Refining a minibinder against a Lactobacillaceae aldo-keto reductase

The starting design is a 91-residue minibinder that sits against an aldo-keto reductase from Lactobacillaceae, using its first helix, its fourth and fifth strands and the neighbouring loops. All structures and effects on binding come from a computer model, not from measurement.

Target sequence, possibly one domain of the enzyme: MVKIGKSEVSTTSLGLGTNAVGGYNLFTGLKDTDGIDIVKKALDSGITMLDTAFAYGMGHSEELIGQAIQDYDRSKFVIATKAAQDVKNGEVQINNSPEFLKQSVDEALERLQTDYIDIFYIHFPDDHTPKNEAVAALNEMKKAGKIKAIGVSNFSLDQIK

Starting binder sequence: LTIRVESHRGGKEIEYYEYKKIKIDFEGEPNVIADAVVERDEGDPLTLNEVQRILKEAFGDDVLVLIDDVLAIDKEKNRATVRLILYRKNQ

Co-folded model of the target and the binder:
């Protein structure tokens, strides 16, 4: 059993993501095989949380994690990931629409090669989607068993005003 | 409009750019981590999508700009500091 400090219960109300134990950056100076090996070594060493995001290689970090975890008991570790940056045709915008968030969950599950994500974060607020609608969309995914918890990141830094 | 970018490569360098194009040397790496300060003297308050758009324009078509984190907001100066992951686009 891995003990995660005093703060074992995530609150979704004011999350700026402080990374849990065991998160790391998979893209700095890495070949794909190196990234896979790092994830495996982390799990072998007793790290129980993998903290990633779509922004890390535009899904590539998630794909490498997916490849690395196939020989591990999925119930023994936590996967947290994040989405909000919508990349189309070389253009990037921050998008919290219900449609995009639900699509993002499904695509993350595909890249991670798993049936569920433990924590799914809205990475940044956009300037046009009501927060309650974004959270409601993710609650649908939670009810569907695709994510276990909803987080928000950078929301305390709202619109620059 | 002022944009300042500092790459996280060894030895920090602070440069001030008030123009349309910023060049980043990838030095053979797949990406570059950088901090950017975006400040707009007049006009509406900056939003994150505007910061995204401004930085995309500043780096140009051959760099894909993703924001990793918002490091600071100064509402009085209409200034945002963000951490970026910069990727070279494949043409």
């Amino acid at each position: 059993m891995v003990k995660i400090g005093k703060s074992e219960v995530s609150t979704t109300s004011l999350g700026l993501g402080t990374n849990a134990v065991g998160g790391y950056n998979l893209f700095t100076g890495l070949k794909d095989t190196d990234g896979i090996d790092i994830v495996k070594k982390a799990l072998d060493s007793g790290i129980t949380m993998l903290d990633t995001a779509f922004a890390y290689g535009m899904g590539h970090s998630e794909e490498l994690i997916g490849q690395a975890i196939q020989d591990y008991d999925r119930s023994k570790f936590v996967i947290a990931t994040k989405a909000a940056q919508d990349v189309k045709n070389g253009e990037v915008q921050i998008n919290n629409s219900p449609e995009f968030l639900k699509q993002s969950v499904d695509e993350a599950l595909e890249r991670l090669q798993t049936d569920y994500i433990d924590i799914f974060y809205i990475h940044f607020p956009d300037d046009h989607t009501p927060k309650n609608e974004a959270v409601a969309a993710l609650n649908e995914m939670k009810k569907a068993g695709k994510i276990k918890a909803i987080g928000v990141s950078n929301f305390s830094l709202d619109q620059i005003k | 409009l002022t944009i300042r970018v500092e790459s996280h490569r060894g030895g920090k360098e602070i440069e001030y750019y008030e123009y349309k194009k910023i060049k980043i040397d990838f030095e053979g790496e797949p990406n570059v981590i950088a901090d950017a300060v975006v400040e707009r003297d007049e006009g509406d308050p900056l939003t994150l999508n505007e910061v995204q758009r401004i930085l995309k324009e500043a780096f140009g078509d051959d760099v894909l700009v993703l924001i990793d984190d918002v490091l600071a907001i100064d509402k009085e100066k209409n200034r945002a500091t963000v951490r970026l992951i910069l990727y070279r686009k494949n043409q």

The binder's fourth strand runs through the middle of the interface. At one end, L64 and L66 cover a patch formed by target A55, M58, Q85, V87, G90 and V92. Further along, I67 and V70 meet target F124, as does L48 from the helix. On the fifth strand, binder Y87 lies against target G57 and M58 and hydrogen bonds to the backbone of A55 and G57. Each candidate is made from the best design so far, called the parent, and compared with it.

The first candidate carries I67V/K75Q and is a poorer predicted binder than the starting design. Binder I67 rests on target F124 and makes a backbone hydrogen bond to Q85, whereas binder K75, in a loop, only grazes target Q159. Valine is a carbon shorter and may cover F124 less well, but the candidate has no reliable pose and the two effects cannot be separated. Neither mutation is kept.

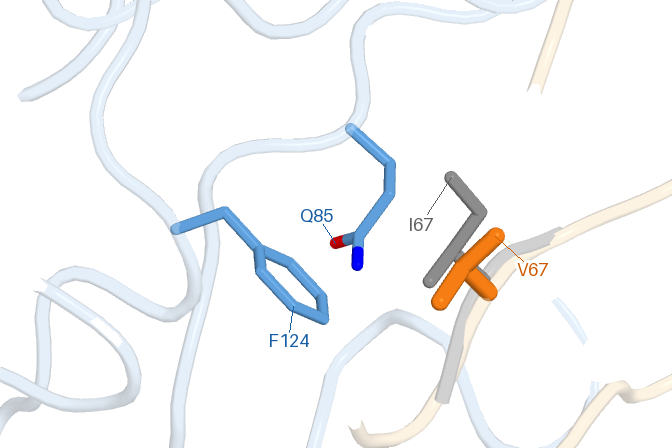
Binder I67V beside target Q85 and F124, with the old side chain in gray, the new one in orange and target residues in blue. In every panel, a dashed line is a polar contact in that particular model; a bond that most other predictions lack is treated as absent in the text.

L66M, on the fourth strand, gives a better predicted binder. The leucine touches target A55, M58 and Q85, and methionine keeps these contacts while also reaching V92. Its longer, unbranched side chain probably fits this largely nonpolar patch more fully. The gain comes despite the loss of a salt bridge between binder K56 and target E91, and this candidate becomes the parent.

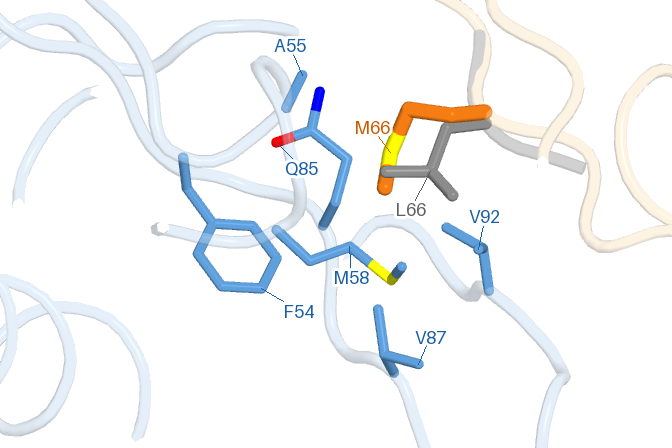
Binder L66M among target F54, A55, M58, Q85, V87 and V92.

With Y87R, on the fifth strand, the design is a far poorer predicted binder. In the parent, the tyrosine lies against target Y24, G57 and M58 and hydrogen bonds to the backbone of A55 and G57. Arginine can also donate hydrogen bonds, but it is charged and flexible, and probably cannot stand in for a rigid ring. The model cannot place this candidate reliably, and Y87 stays.

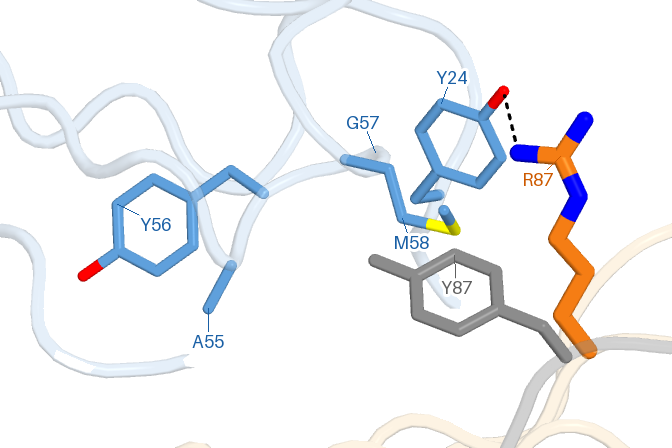
Binder Y87R next to target Y24 and the A55 to M58 loop.

L64D also yields a much poorer predicted binder and is discarded. Binder L64, on the fourth strand, contacts target M58, G90 and V92, while the aspartate candidate has no dependable pose. A likely reason is that a carboxylate would have to shed water against these residues, none of which offers a positive charge in return.

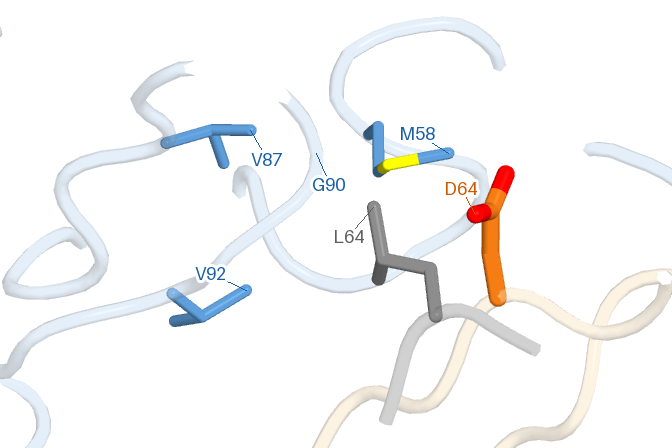
Binder L64D facing target M58, V87, G90 and V92.

The pair P45Y/V70F makes a far poorer predicted binder. In the parent, loop residue P45 touches target I160, and V70, on the fourth strand, sits against target F124 and L157. Both mutations put a large ring in place of a compact side chain, so either could crowd the interface. There is no trustworthy pose to show which, and both are dropped.

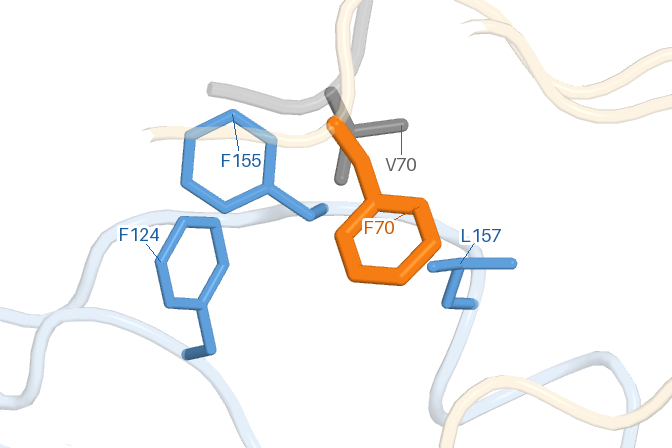
Binder V70F, laid onto the parent's pose, near target F124, F155 and L157.

The candidate with D41E/M66L is a poorer predicted binder. Binder position 41, in a loop, has no lasting target contact with either side chain. Returning position 66 to leucine keeps target A55 and Q85 but gives up M58 and V92. The binder also shifts, gaining some contacts while its N31 leaves target G23 and Y24. The result agrees with the earlier advantage of methionine, and the parent is retained.

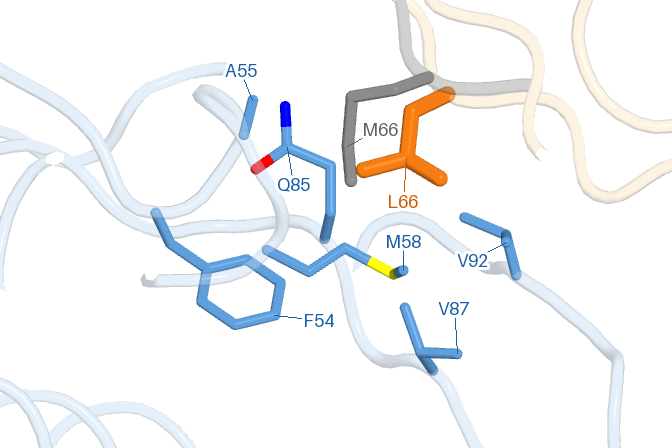
Binder M66L among target F54, A55, M58, Q85, V87 and V92.

Combining E29L/L48I/I85L gives a predicted binder about as good as the parent. In a binder loop, L29 still touches target T28 but loses the glutamate's hydrogen bond to the G29 backbone. On the helix, I48 keeps target I94 and F124 and adds L157. On the fifth strand, L85 settles against target A55 and Y56, which isoleucine only brushed. The salt bridge from binder K56 to target E91 also returns. Gains and losses may cancel, or each may matter little, and the mutations are not carried forward.

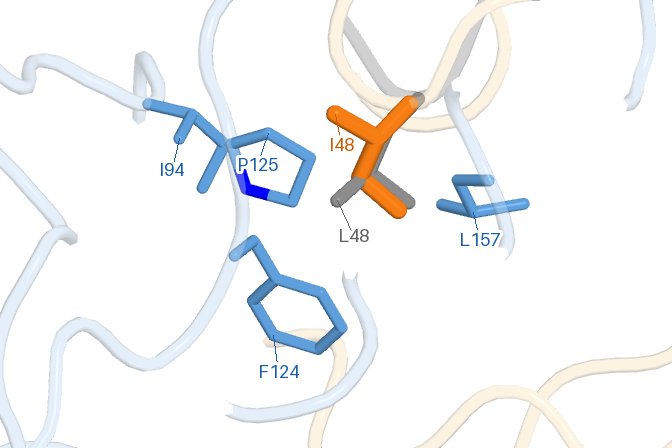
Binder L48I beside target I94, F124, P125 and L157.

E29L/N31K/Y87I produces a far poorer predicted binder and is set aside. All three original residues hydrogen bond to the target's backbone: binder E29 to G29, binder N31 on the third strand to G23, and binder Y87 to A55 and G57. Leucine and isoleucine side chains cannot make such bonds, and lysine differs from asparagine in reach and charge. No reliable pose emerges, and this candidate alone cannot apportion the loss.

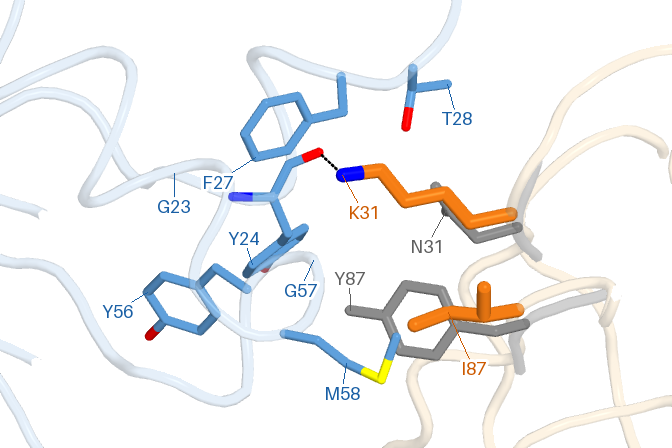
Binder N31K and Y87I with target G23, Y24, F27, T28 and Y56 to M58.

With Y87Q, the candidate is a much poorer predicted binder. Glutamine has an amide that could in principle bond to the backbone of target A55 or G57, but it has no ring to lay against Y24, G57 and M58. The model finds no convincing placement, which suggests that a neutral polar group is not enough here. The parent keeps its tyrosine.

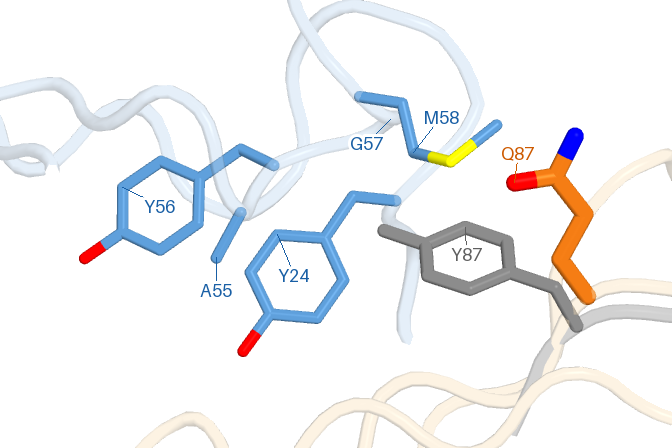
Binder Y87Q near target Y24, A55, Y56, G57 and M58.

Y87I on its own likewise gives a far poorer predicted binder and is rejected. Isoleucine is nonpolar, but it is short and branched, with no hydroxyl to offer the target backbone, and the pose is again uncertain. This mutation could by itself account for the result of E29L/N31K/Y87I. Together, the arginine, glutamine and isoleucine results suggest that the site favors tyrosine's combination of a flat ring and a hydrogen-bonding tip.

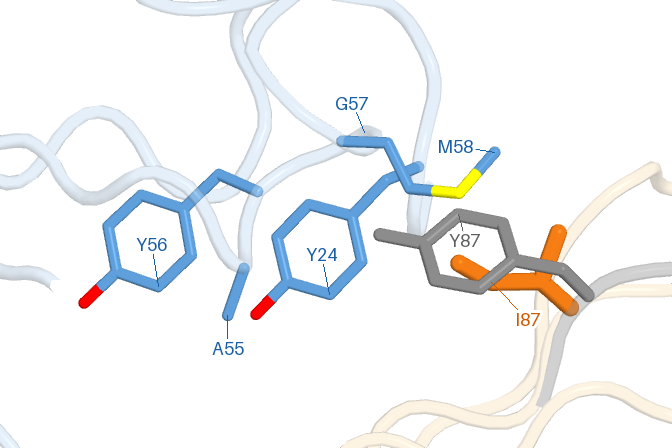
Binder Y87I beside target Y24 and the A55 to M58 loop.

M66Q makes the design a far poorer predicted binder. Glutamine is close to methionine in length, but it would bring a polar amide to where methionine meets target A55, M58, Q85 and V92. The candidate cannot be placed with confidence and is dropped. Since leucine costs less here, nonpolar character seems to be the main requirement, with reach a further benefit.

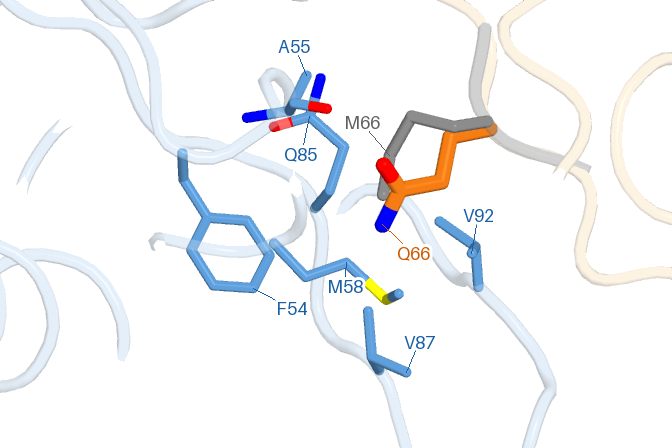
Binder M66Q, laid onto the parent's pose, among target F54, A55, M58, Q85, V87 and V92.

The L64V candidate is about equal to the parent as a predicted binder. Valine keeps the contact with target G90 but no longer reaches M58 or V92. Elsewhere, binder K75 meets target Q159 and binder K89 bonds to the backbone of target N89, while binder E29 and N31 lose contacts. Position 64 thus appears to tolerate a smaller nonpolar side chain far better than a negative charge. The parent is unchanged.

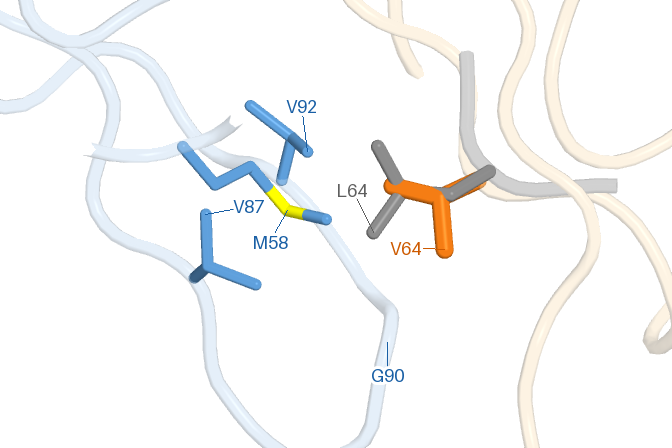
Binder L64V facing target M58, V87, G90 and V92.

Q52Y/L64S results in a much poorer predicted binder. Binder Q52, on the helix, and L64 both touch target V92 in the parent, and the candidate has no dependable pose. Serine may be too small and polar for position 64, which would fit the aspartate and valine results, but a bulky tyrosine at 52 could also be responsible. Neither is kept.

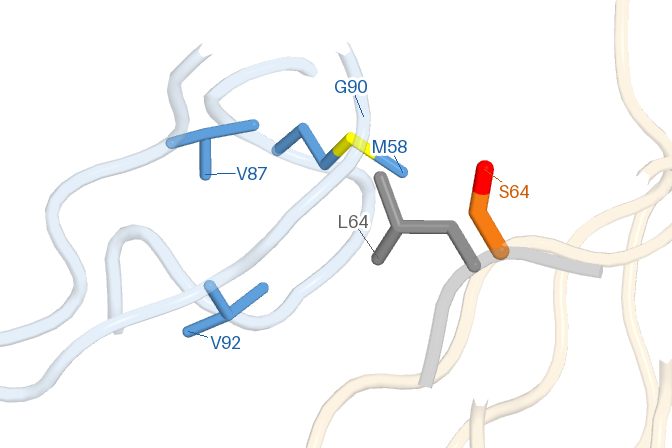
Binder L64S near target M58, V87, G90 and V92.

The candidate carrying E29L/V70F is a far poorer predicted binder and is discarded. In the parent, E29 contacts target T28 and G29, and V70 fits against target F124 and L157; the new contacts cannot be modelled reliably. E29L has appeared in a neutral combination, whereas both candidates with V70F fare badly. Excess bulk at position 70 is therefore the likelier cause, although V70F is not tested alone.

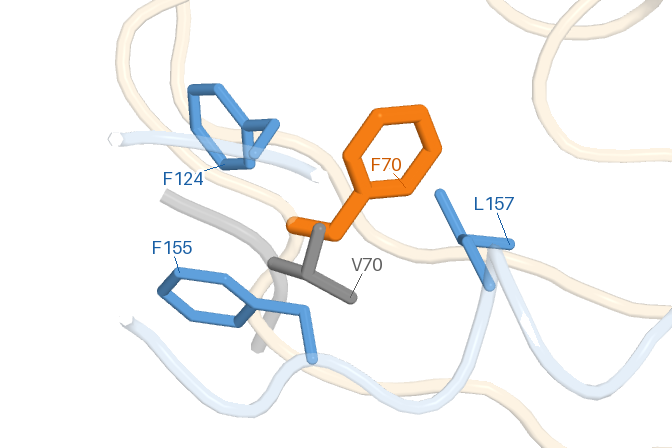
Binder V70F from E29L/V70F, laid onto the parent's pose, with target F124, F155 and L157.

With N31S/K89F, the design is a better predicted binder. Serine at binder position 31 loses the hydrogen bond to target G23 and only skims G23, Y24 and N25. In a binder loop, F89 gives up the lysine's hydrogen bond to target G90 and lies against both N89 and G90. Binder K56 now bonds to that G90 backbone, and binder I85 gains contact with target Y56. A flat ring plausibly suits the exposed backbone around a glycine, but neither mutation can be credited alone. Both pass into the new parent.

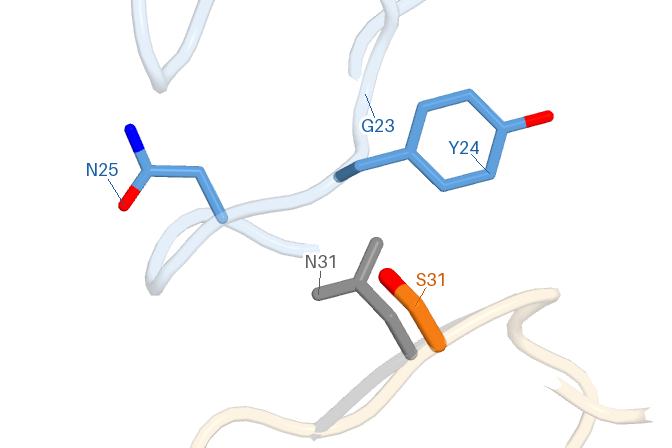
Binder N31S beside target G23, Y24 and N25.

K56N/L64V/I67F gives a better predicted binder again. On the helix, N56 hydrogen bonds to the backbone of target V92, replacing the lysine's contacts with G90 and E91. Binder V64 touches only target G90, as it did before. Binder F67 keeps target F124, adds I94 and makes a backbone hydrogen bond to Q85.

The pose shifts, so that binder T47, L48 and N49 gain contacts along the target's P125 to D127 loop, while others are lost, including that of binder V70 with target L157. Because L64V was neutral in an earlier parent, the gain probably comes from the larger ring, the asparagine's hydrogen bond or the mutations acting together. All three are carried forward.

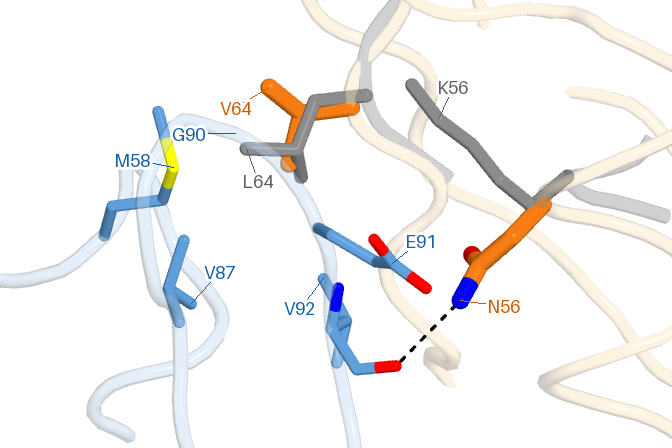
Binder L64V and K56N with target M58, V87, G90, E91 and V92.

T47D/L48A/F89Q is a poorer predicted binder than this parent. Binder T47, just before the helix, hydrogen bonds to target D127, whereas aspartate puts one negative charge beside another. Alanine at binder position 48 scarcely reaches target F124 and P125, which leucine covered, and glutamine at 89 makes only glancing contact with target N89 and G90. Any of these could contribute to the loss, and none is kept.

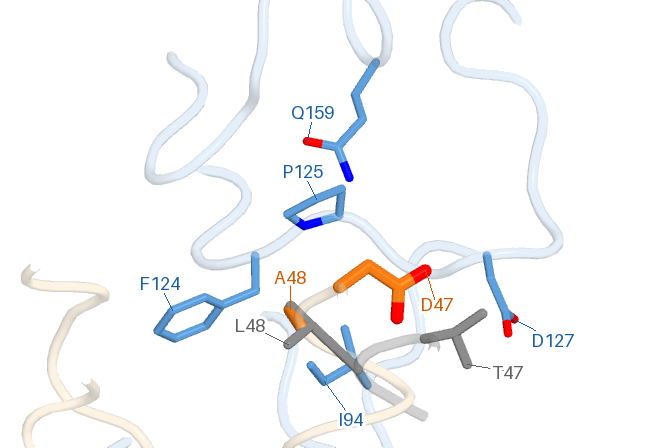
Binder L48A and T47D near target I94, F124, P125, D127 and Q159.

The best design overall carries N31S/K56N/L64V/L66M/I67F/K89F. It is a far better predicted binder than the starting design, and its interface is modelled with confidence.

Final binder sequence: LTIRVESHRGGKEIEYYEYKKIKIDFEGEPSVIADAVVERDEGDPLTLNEVQRILNEAFGDDVVVMFDDVLAIDKEKNRATVRLILYRFNQ

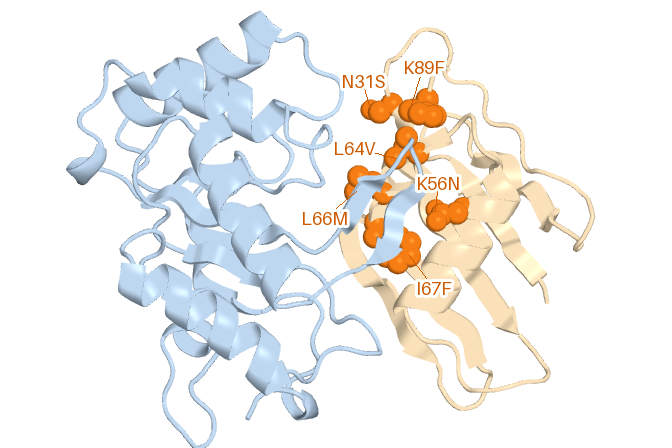
The whole final complex, with the target in pale blue, the binder in pale orange and side chains that differ from the start as orange spheres.

Against this target, the predictions most clearly favor two binder residues at the target's A55 to M58 loop. Tyrosine at 87 supplies a ring and hydrogen bonds to the backbone, and methionine at 66 supplies a long nonpolar chain that extends to target V92. Beside them, binder position 64 accepts leucine or valine. Around target F124, where the evidence comes from combined mutations, they favor leucine or isoleucine at binder position 48, phenylalanine at 67 and a compact valine at 70. At the edges, the best design pairs binder T47 with target D127, binder N56 with the target V92 backbone, and binder F89 with target N89 and G90.

The predictions argue against replacing binder Y87 with arginine, glutamine or isoleucine, placing a polar side chain at 66 or putting a negative charge at 64. Less directly, they disfavor serine at 64, a large ring at 70, a shortened side chain at 48 and an acidic residue facing target D127.